# Editing a nanobody against a Morganellaceae DUF5339 protein

The target is a DUF5339 domain-containing protein from Morganellaceae: MKRLLLAFCLTPVLAMAENAPLNISELANDYCEITGQTLSEAYSTNKTNSELTQATIAKLKSENVDLKQLETLESDLRQNLATAIDAIRSNKSNFANEADFQKSLNDSISACKLQTELLLNKS

The starting nanobody, numbered sequentially along its chain: EVQLVESGGGLVQPGGSLRLSCAASGRILLFSTMGWYRQAPGKGRELVAGIQGGVGITGYADSVKGRFTISRDNAKNTLYLQMNSLRPEDTAVYYCAFSRKARDFDDPDAFDYWGQGTLVTVSS

Predicted structure:
Amino acid sequence: MKRLLLAFCLTPVLAMAENAPLNISELANDYCEITGQTLSEAYSTNKTNSELTQATIAKLKSENVDLKQLETLESDLRQNLATAIDAIRSNKSNFANEADFQKSLNDSISACKLQTELLLNKS
Amino acid sequence: EVQLVESGGGLVQPGGSLRLSCAASGRILLFSTMGWYRQAPGKGRELVAGIQGGVGITGYADSVKGRFTISRDNAKNTLYLQMNSLRPEDTAVYYCAFSRKARDFDDPDAFDYWGQGTLVTVSS
């Protein structure tokens, strides 16, 4: 039937260790692009849900994207990613082709960045 | 804390159109599940349409496919339901529903927040 997606977004790598000012735009960009790439691969590859989810969490950590700043538990993000990947794969027919899917994904990434910046600005 | 306020209900003749709005206040997260449910007198609540965050995957009850369209405006935190070709059996109180997490539309118990409802009456 239908499935739902959520993504949460996080910070640039080095600023937190030195108490540098938070770069909200970079955090939003990194989180949304990394989670967005996972959704792209859900559509275009045969990687398992577990492989995609684990790779996403590892990438967020390697880029020092701090989920606590997004008020997000890692366990909740893992569940949201898993649900979103399943929803995409069960609903590929909602998209005419990969270009149509990618257009929708790009719109969602843009919305992710906007919502993440709004969250962080309310600090 | 999320608060949902529906509007746009009213009395309409069969074949007419209405557009429902659900203004959300508070923090709407990207993965949030949103949807429209309805409840006719003496009946349970049933899913009308849902929309996922992320890539915007939508789902509809069979009874409304082709006639109703769900959409959202992320900048305004507002969910919409465009209802065309309305029928007397569409008469119900329509509720906006929200979950902070990615959820299956088929499970109404998955929704954390509900609006107060807006009445739609389709009658000559």

All structures and binding effects described here come from computation, not measurement.

1. Per the model, Val55Trp in the binder's CDR2 probably lowers affinity sharply relative to the starting design, our first baseline. Val55 sits against a hydrophobic patch formed by target Ile88, Phe95, Phe101 and Leu105. With tryptophan, the complex cannot be placed reliably. The larger ring may be hard to accommodate with the surrounding binder residues as they stand, and the baseline keeps valine.

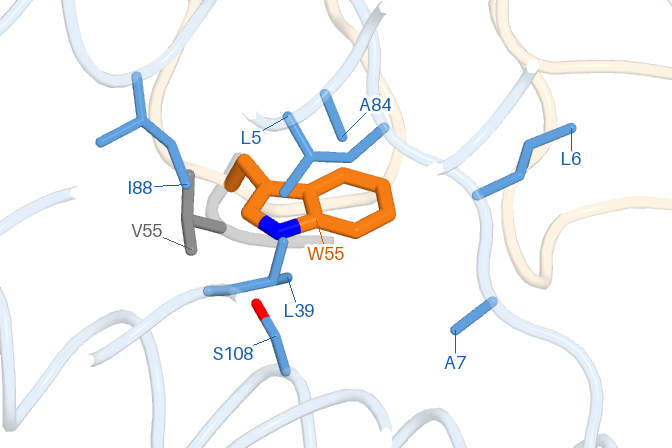
Val55Trp overlaid on the baseline pose near target Leu39, Ala84, Ile88 and Ser108, with the old side chain gray, the new one orange and target residues blue. Only one of the repeated predictions is pictured each time, with dashes for its possible hydrogen bonds; a bond that most other predictions lack is treated as absent in the text.

2. The Phe105Lys variant is predicted to be a weaker binder than the baseline. This CDR3 phenylalanine has no consistent contact with the target, yet lysine leaves the binding mode uncertain. Contacts do not explain the loss, though the ring may support the loop's own shape. Phe105 stays.

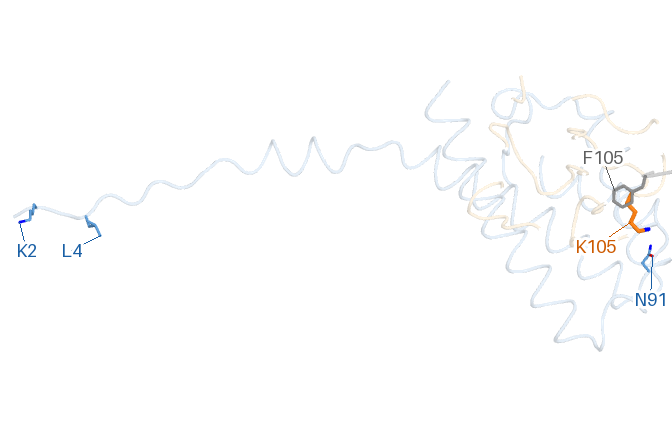
Phe105Lys with target Lys2, Leu4 and Asn91.

3. Ile51Leu modifies the binder's CDR2, and its predicted affinity falls. Ile51 does not steadily touch the target, and the leucine variant has no dependable docking position. Moving a side-chain branch can disturb packing within a nanobody, so the effect may be indirect. The edit is dropped.

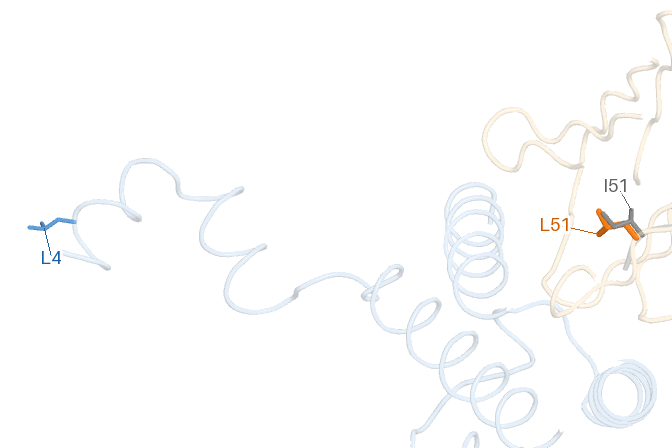
Ile51Leu with target Leu4.

4. Where Gly56Asp is made in CDR2, modelled affinity is roughly preserved. The glycine only grazes target Ser108, and the aspartate grazes Ser104 and Ser108. The binder shifts, and its Val55 gains a backbone hydrogen bond to target Ser104. A new hydrogen bond need not bring a net gain, and the baseline is unchanged.

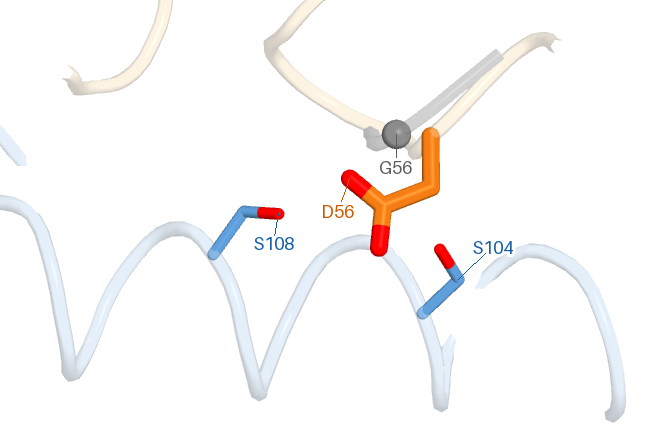
Gly56Asp with target Ser104 and Ser108.

5. Arg27His and Thr33Val in CDR1, together with Gly54Trp in CDR2, likely disfavor complex formation strongly. In the baseline, Arg27 forms a salt bridge with target Glu71 and rests against Leu119, Gly54 hydrogen-bonds through its backbone to target Ser108, and Thr33 has no regular partner. The variant yields no trustworthy arrangement. Crowding at position 54 is plausible, but the edits cannot be judged separately, and none is kept.

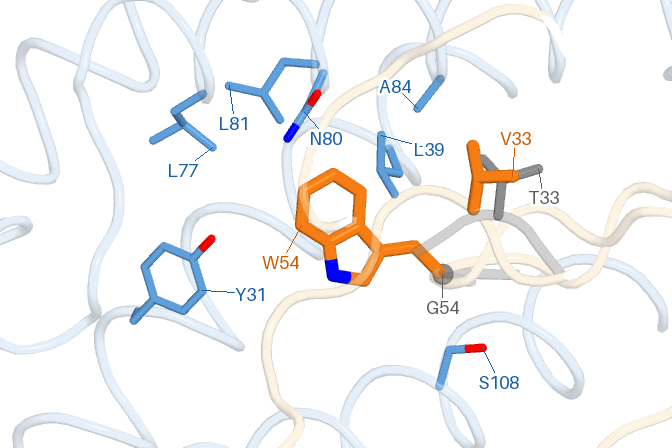
Gly54Trp and Thr33Val with target residues including Tyr31, Leu39, Asn80 and Ser108.

6. For Ser32Arg in CDR1, the computed call on binding is strongly unfavorable. Ser32 makes no lasting target contact, and with arginine the binder's placement is unresolved. No lost contact accounts for this, although a long, charged side chain could disturb neighboring Phe31, which lies against target Leu77, Asn80, Leu81 and Ala84. Serine stays.

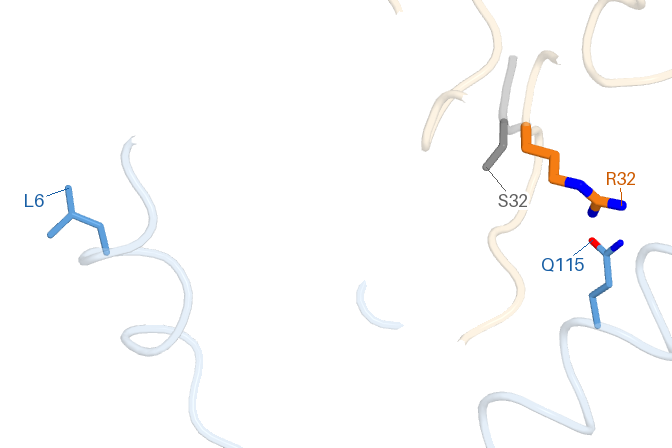
Ser32Arg with target Leu6 and Gln115.

7. According to the model, Phe105Trp in CDR3 probably makes little difference to affinity. Neither ring holds a steady contact with the target. Taken with the lysine in variant 2, this suggests that the position prefers an aromatic or hydrophobic residue for the binder's own structure. The baseline retains phenylalanine.

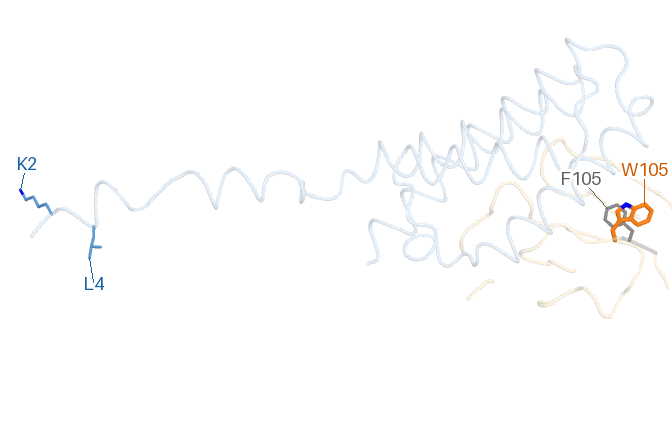
Phe105Trp with target Lys2 and Leu4.

8. The variant combining Arg27Thr in CDR1 with Gln52Leu and Gly54Trp in CDR2 is predicted to bind far more weakly than the baseline. Threonine cannot reproduce Arg27's salt bridge with target Glu71, while Gln52 only brushes target Ala87 to begin with. No reliable complex emerges. Like variant 5, this one replaces both Arg27 and Gly54, so either could be responsible, as could the remaining edit. All are discarded.

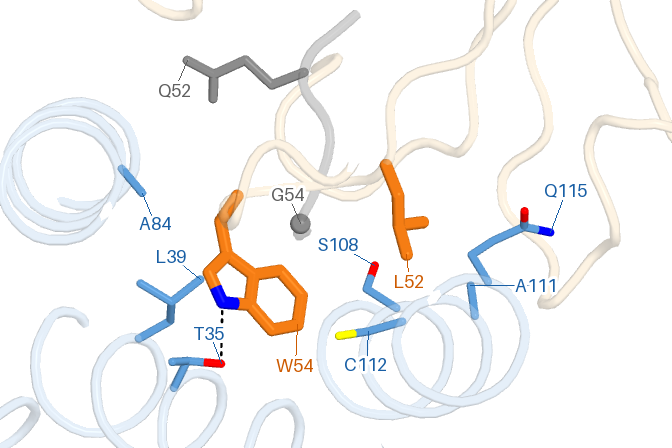
Gly54Trp and Gln52Leu with target residues including Thr35, Leu39, Ala84 and Ser108.

9. With Ile28Phe in CDR1, the binder's predicted affinity rises greatly. Both side chains make only glancing contact with target Gln115, so direct contacts do not explain the gain. The binder moves on the target, and the ring may favor a CDR1 shape that seats better. Binder Arg27 loses its salt bridge to target Glu71, which suggests that this charge pair is dispensable. The variant becomes the baseline.

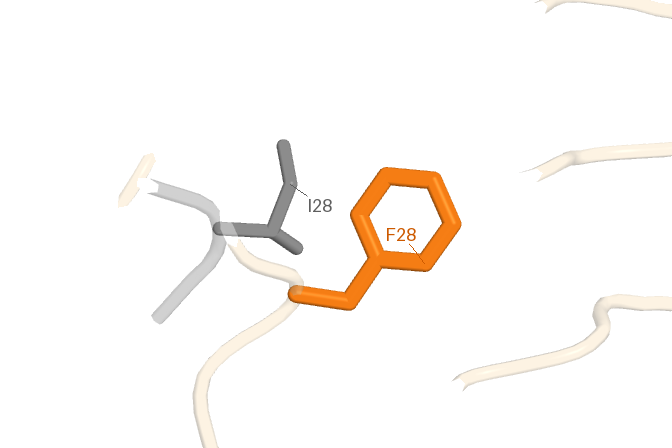
Ile28Phe with the earlier binder overlaid on the new pose and no target residue near enough to draw.

10. Where Phe28His, Leu30Trp and Phe31Gln are made together in CDR1, modelled affinity drops steeply. In the baseline, Phe28 skims target Gln115, Leu30 meets Ser108 and Cys112, and Phe31 covers Leu77, Asn80, Leu81 and Ala84. The variant has no settled position. Making two phenylalanines more polar while enlarging the leucine may spoil the loop's largely nonpolar fit, though the individual effects are unknown. The baseline stands.

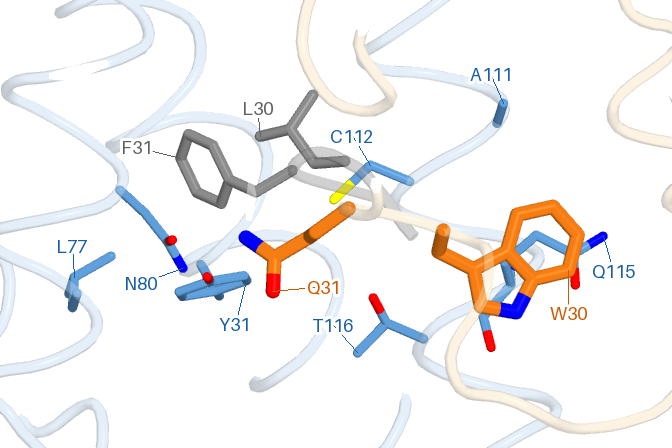
Phe31Gln and Leu30Trp overlaid on the baseline pose near target Leu77, Asn80, Cys112 and Gln115.

11. Phe31Leu in CDR1, with Val55Ile and Ile57Leu in CDR2, is expected to disfavor complex formation heavily. All three baseline residues lie on target helices: Phe31 around Leu77 and Leu81, Val55 around Ile88 and Phe101, and Ile57 along Ala87 and Asn91, reaching the loop residue Phe95. The replacements are all hydrophobic, yet the model cannot dock the variant with confidence. Shape therefore seems to matter in at least one of these places. None of the edits is kept.

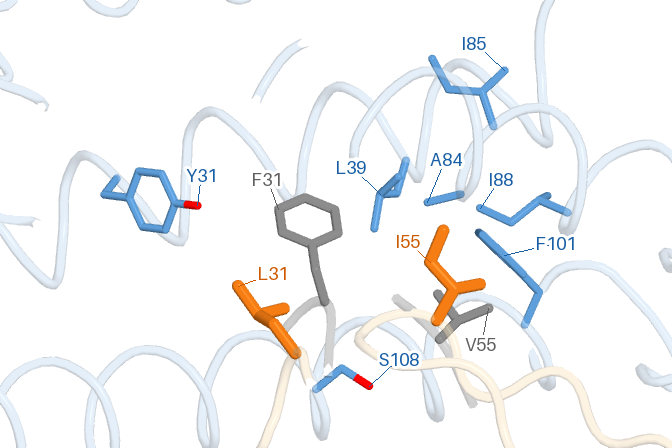
Val55Ile and Phe31Leu overlaid on the baseline pose near target Leu39, Ala84, Ile88 and Phe101.

12. For Arg103Val in CDR3, the predicted effect on binding is favorable. Arginine and valine alike hardly reach target Thr83. The visible change lies elsewhere, as binder Val55 gains contact with target Leu39. Removing a long, charged side chain may let the binder settle more closely, although the local contacts do not show how. Val103 joins the baseline.

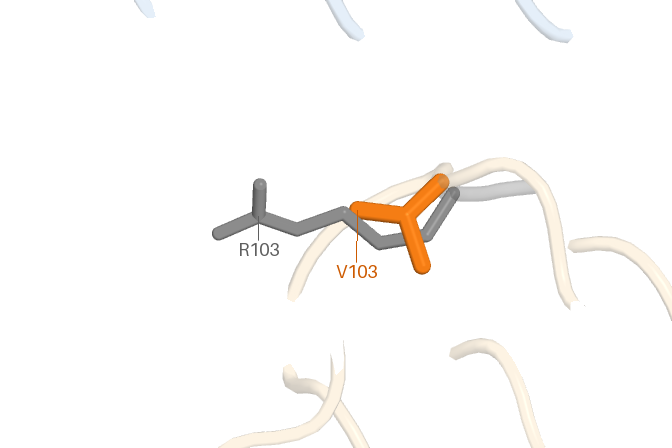
Arg103Val, with no target residue near enough to draw.

13. Per the model, Leu30Phe in CDR1, Val55Trp in CDR2 and Lys101Met in CDR3 together probably boost affinity greatly. Phe30 keeps the leucine's contacts with target Ser108 and Cys112 and extends to Thr35, Gly36, Leu39 and Ile109, bridging helices. Trp55 keeps target Leu39, Ile88, Phe101 and Leu105 and adds Ala84. Met101 trades lysine's salt bridge with target Asp76 for packing along Asp76, Gln79 and Asn80. Elsewhere, binder Phe28 settles onto target Ala111 and Cys112, and Arg27 moves from Leu118 to Leu119, while Leu29 leaves Gln115 and Gly54 loses its hydrogen bond to Ser108. Broader packing plausibly outweighs the lost polar bonds, but no single edit can take the credit. Val55Trp alone fares badly in variant 1, so its effect appears to depend on the rest of the binder. All three edits enter the baseline.

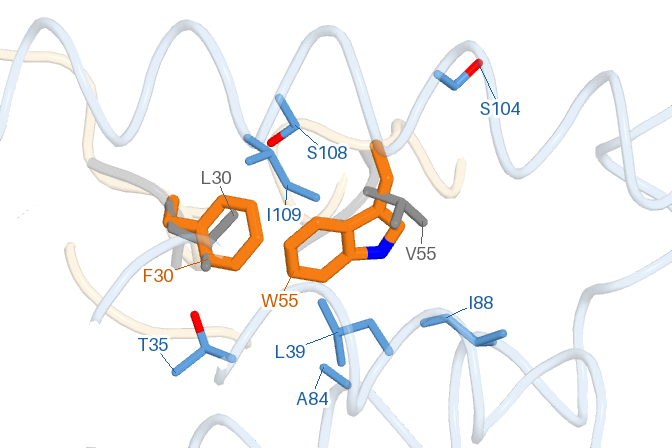
Val55Trp and Leu30Phe with target residues including Thr35, Leu39, Ala84, Ile88 and Ile109.

14. The variant carrying Phe28Ile and Phe30Leu in CDR1 and Met101Arg in CDR3 is predicted to be a much weaker binder than the baseline. It removes the ring lying on target Ala111, Cys112 and Gln115 and the ring spanning Leu39 and Ile109. Arginine could in principle pair with target Asp76, but no credible binding mode appears. The result is consistent with a preference for the CDR1 rings, without separating their effects from that of Met101Arg. The edits are dropped.

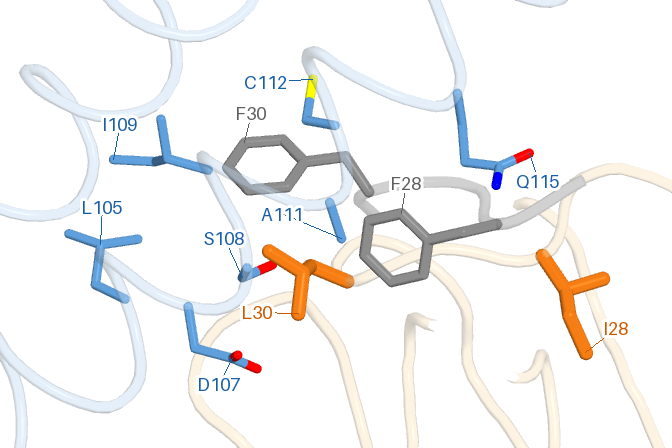
Phe30Leu and Phe28Ile overlaid on the baseline pose near target Ser108, Ile109, Cys112 and Gln115.

15. When Gly54Pro modifies CDR2, predicted affinity falls sharply. Glycine lightly touches target Ser104 and Ser108, whereas proline just reaches Leu39 in a shifted complex. Binder Arg27 loses target Gln115, and Phe28 loses Ala111 and Cys112, so the disruption reaches another loop. Both Gly54Trp variants also fare poorly, suggesting that this position needs glycine's small size or backbone freedom. Gly54 stays.

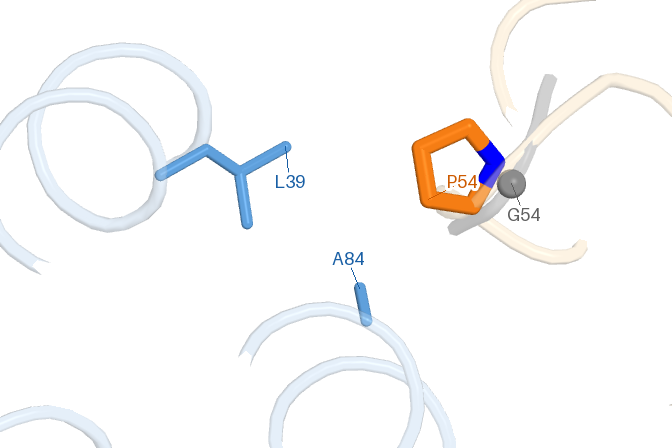
Gly54Pro near target Leu39 and Ala84, with the earlier binder overlaid on the new pose.

16. Where Phe28His is made alone in CDR1, modelled affinity declines steeply. Phenylalanine rests on target Ala111, Cys112 and Gln115, while the histidine variant cannot be positioned with confidence. Histidine is aromatic but smaller and more polar, and isoleucine is hydrophobic but has no ring. Since phenylalanine outperforms each in a single-edit comparison, the site seems to favor a nonpolar ring. Phe28 is retained.

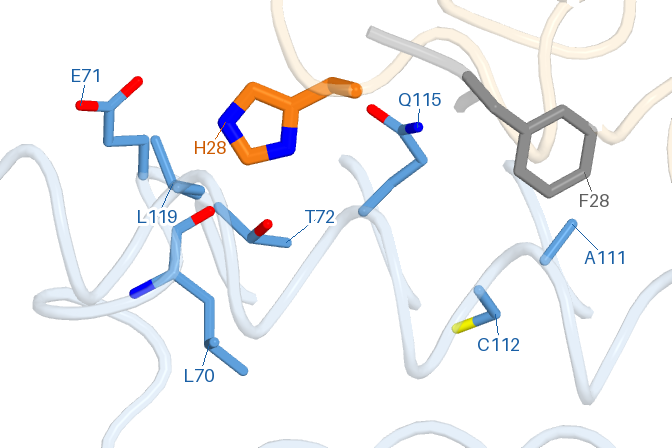
Phe28His overlaid on the baseline pose near target Ala111, Cys112, Gln115 and Leu119.

17. Phe30Leu in CDR1, Ile57Asn in CDR2 and Arg100Pro in CDR3 together likely hinder complex formation severely. Of Phe30's broad footprint, leucine keeps only target Leu39. Asn57 gives up isoleucine's contacts with target Ile88, Asn91 and Phe95, and position 100 has no stable partner before or after. The binder shifts, separating Arg27 from target Gln115, Phe28 from Cys112 and Trp55 from Leu105. Lost hydrophobic packing is a reasonable explanation, though proline could also reshape CDR3. The baseline is unchanged.

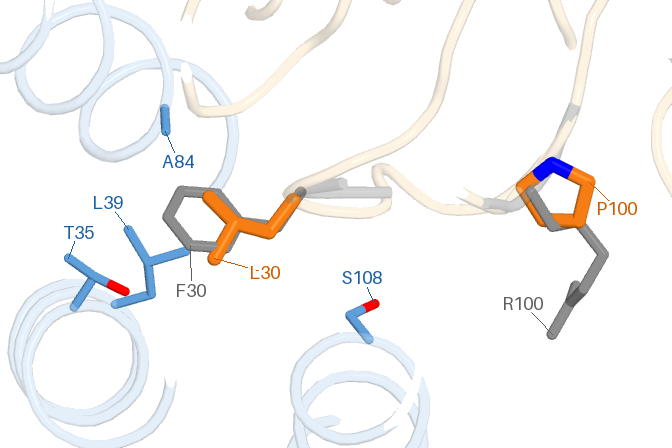
Phe30Leu and Arg100Pro near target Thr35, Leu39, Ala84 and Ser108, with the earlier binder overlaid on the new pose.

The best design overall is variant 13, which carries Ile28Phe, Leu30Phe, Val55Trp, Lys101Met and Arg103Val. It is predicted to bind far better than the starting nanobody, and its interface is modelled with confidence.

Its sequence is: EVQLVESGGGLVQPGGSLRLSCAASGRFLFFSTMGWYRQAPGKGRELVAGIQGGWGITGYADSVKGRFTISRDNAKNTLYLQMNSLRPEDTAVYYCAFSRMAVDFDDPDAFDYWGQGTLVTVSS

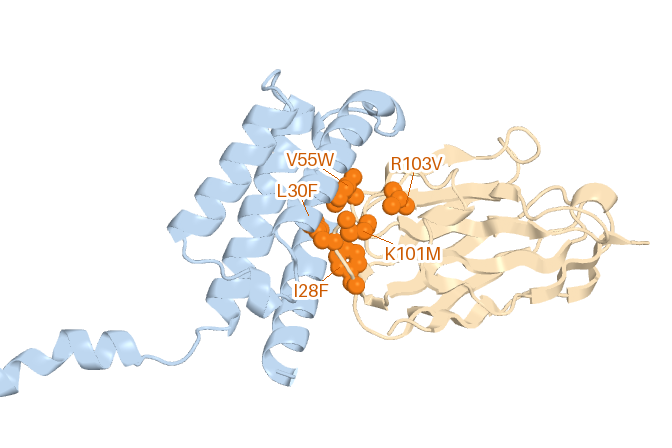
The whole final complex, with the target pale blue, the binder pale orange and side chains that differ from the start as orange spheres.

For this target, the predictions favor closely fitted nonpolar side chains laid across its helices. In CDR1, that means phenylalanine at position 28 against target Ala111, Cys112 and Gln115, at 30 between the Leu39 and Ile109 helices, and at 31 against Leu77, Leu81 and Ala84. In CDR2, it means a flexible Gly54, Trp55 in the patch around target Ile88, Phe101 and Leu105, and Ile57 beside Phe95. In CDR3, Met101 follows target Asp76, Gln79 and Asn80, and valine is preferred to arginine at 103. Phe30, Trp55 and Met101 are best supported as a set.

Hydrogen bonds complete the modelled interface, from binder Thr58 to target Asn94, framework Asn74 to Asp107, and the Ala102 backbone to Asn80. Binder Arg27 packs against target Gln115 and Leu119, and neither starting salt bridge appears necessary.

The predictions argue against histidine at binder position 28, proline or tryptophan at 54, and Trp55 introduced alone into the starting design. Combinations that shrink the contacting rings or make them more polar also fare poorly. Ser32Arg, Ile51Leu and Phe105Lys are disfavored too, even though the residues they replace have no steady hold on the target.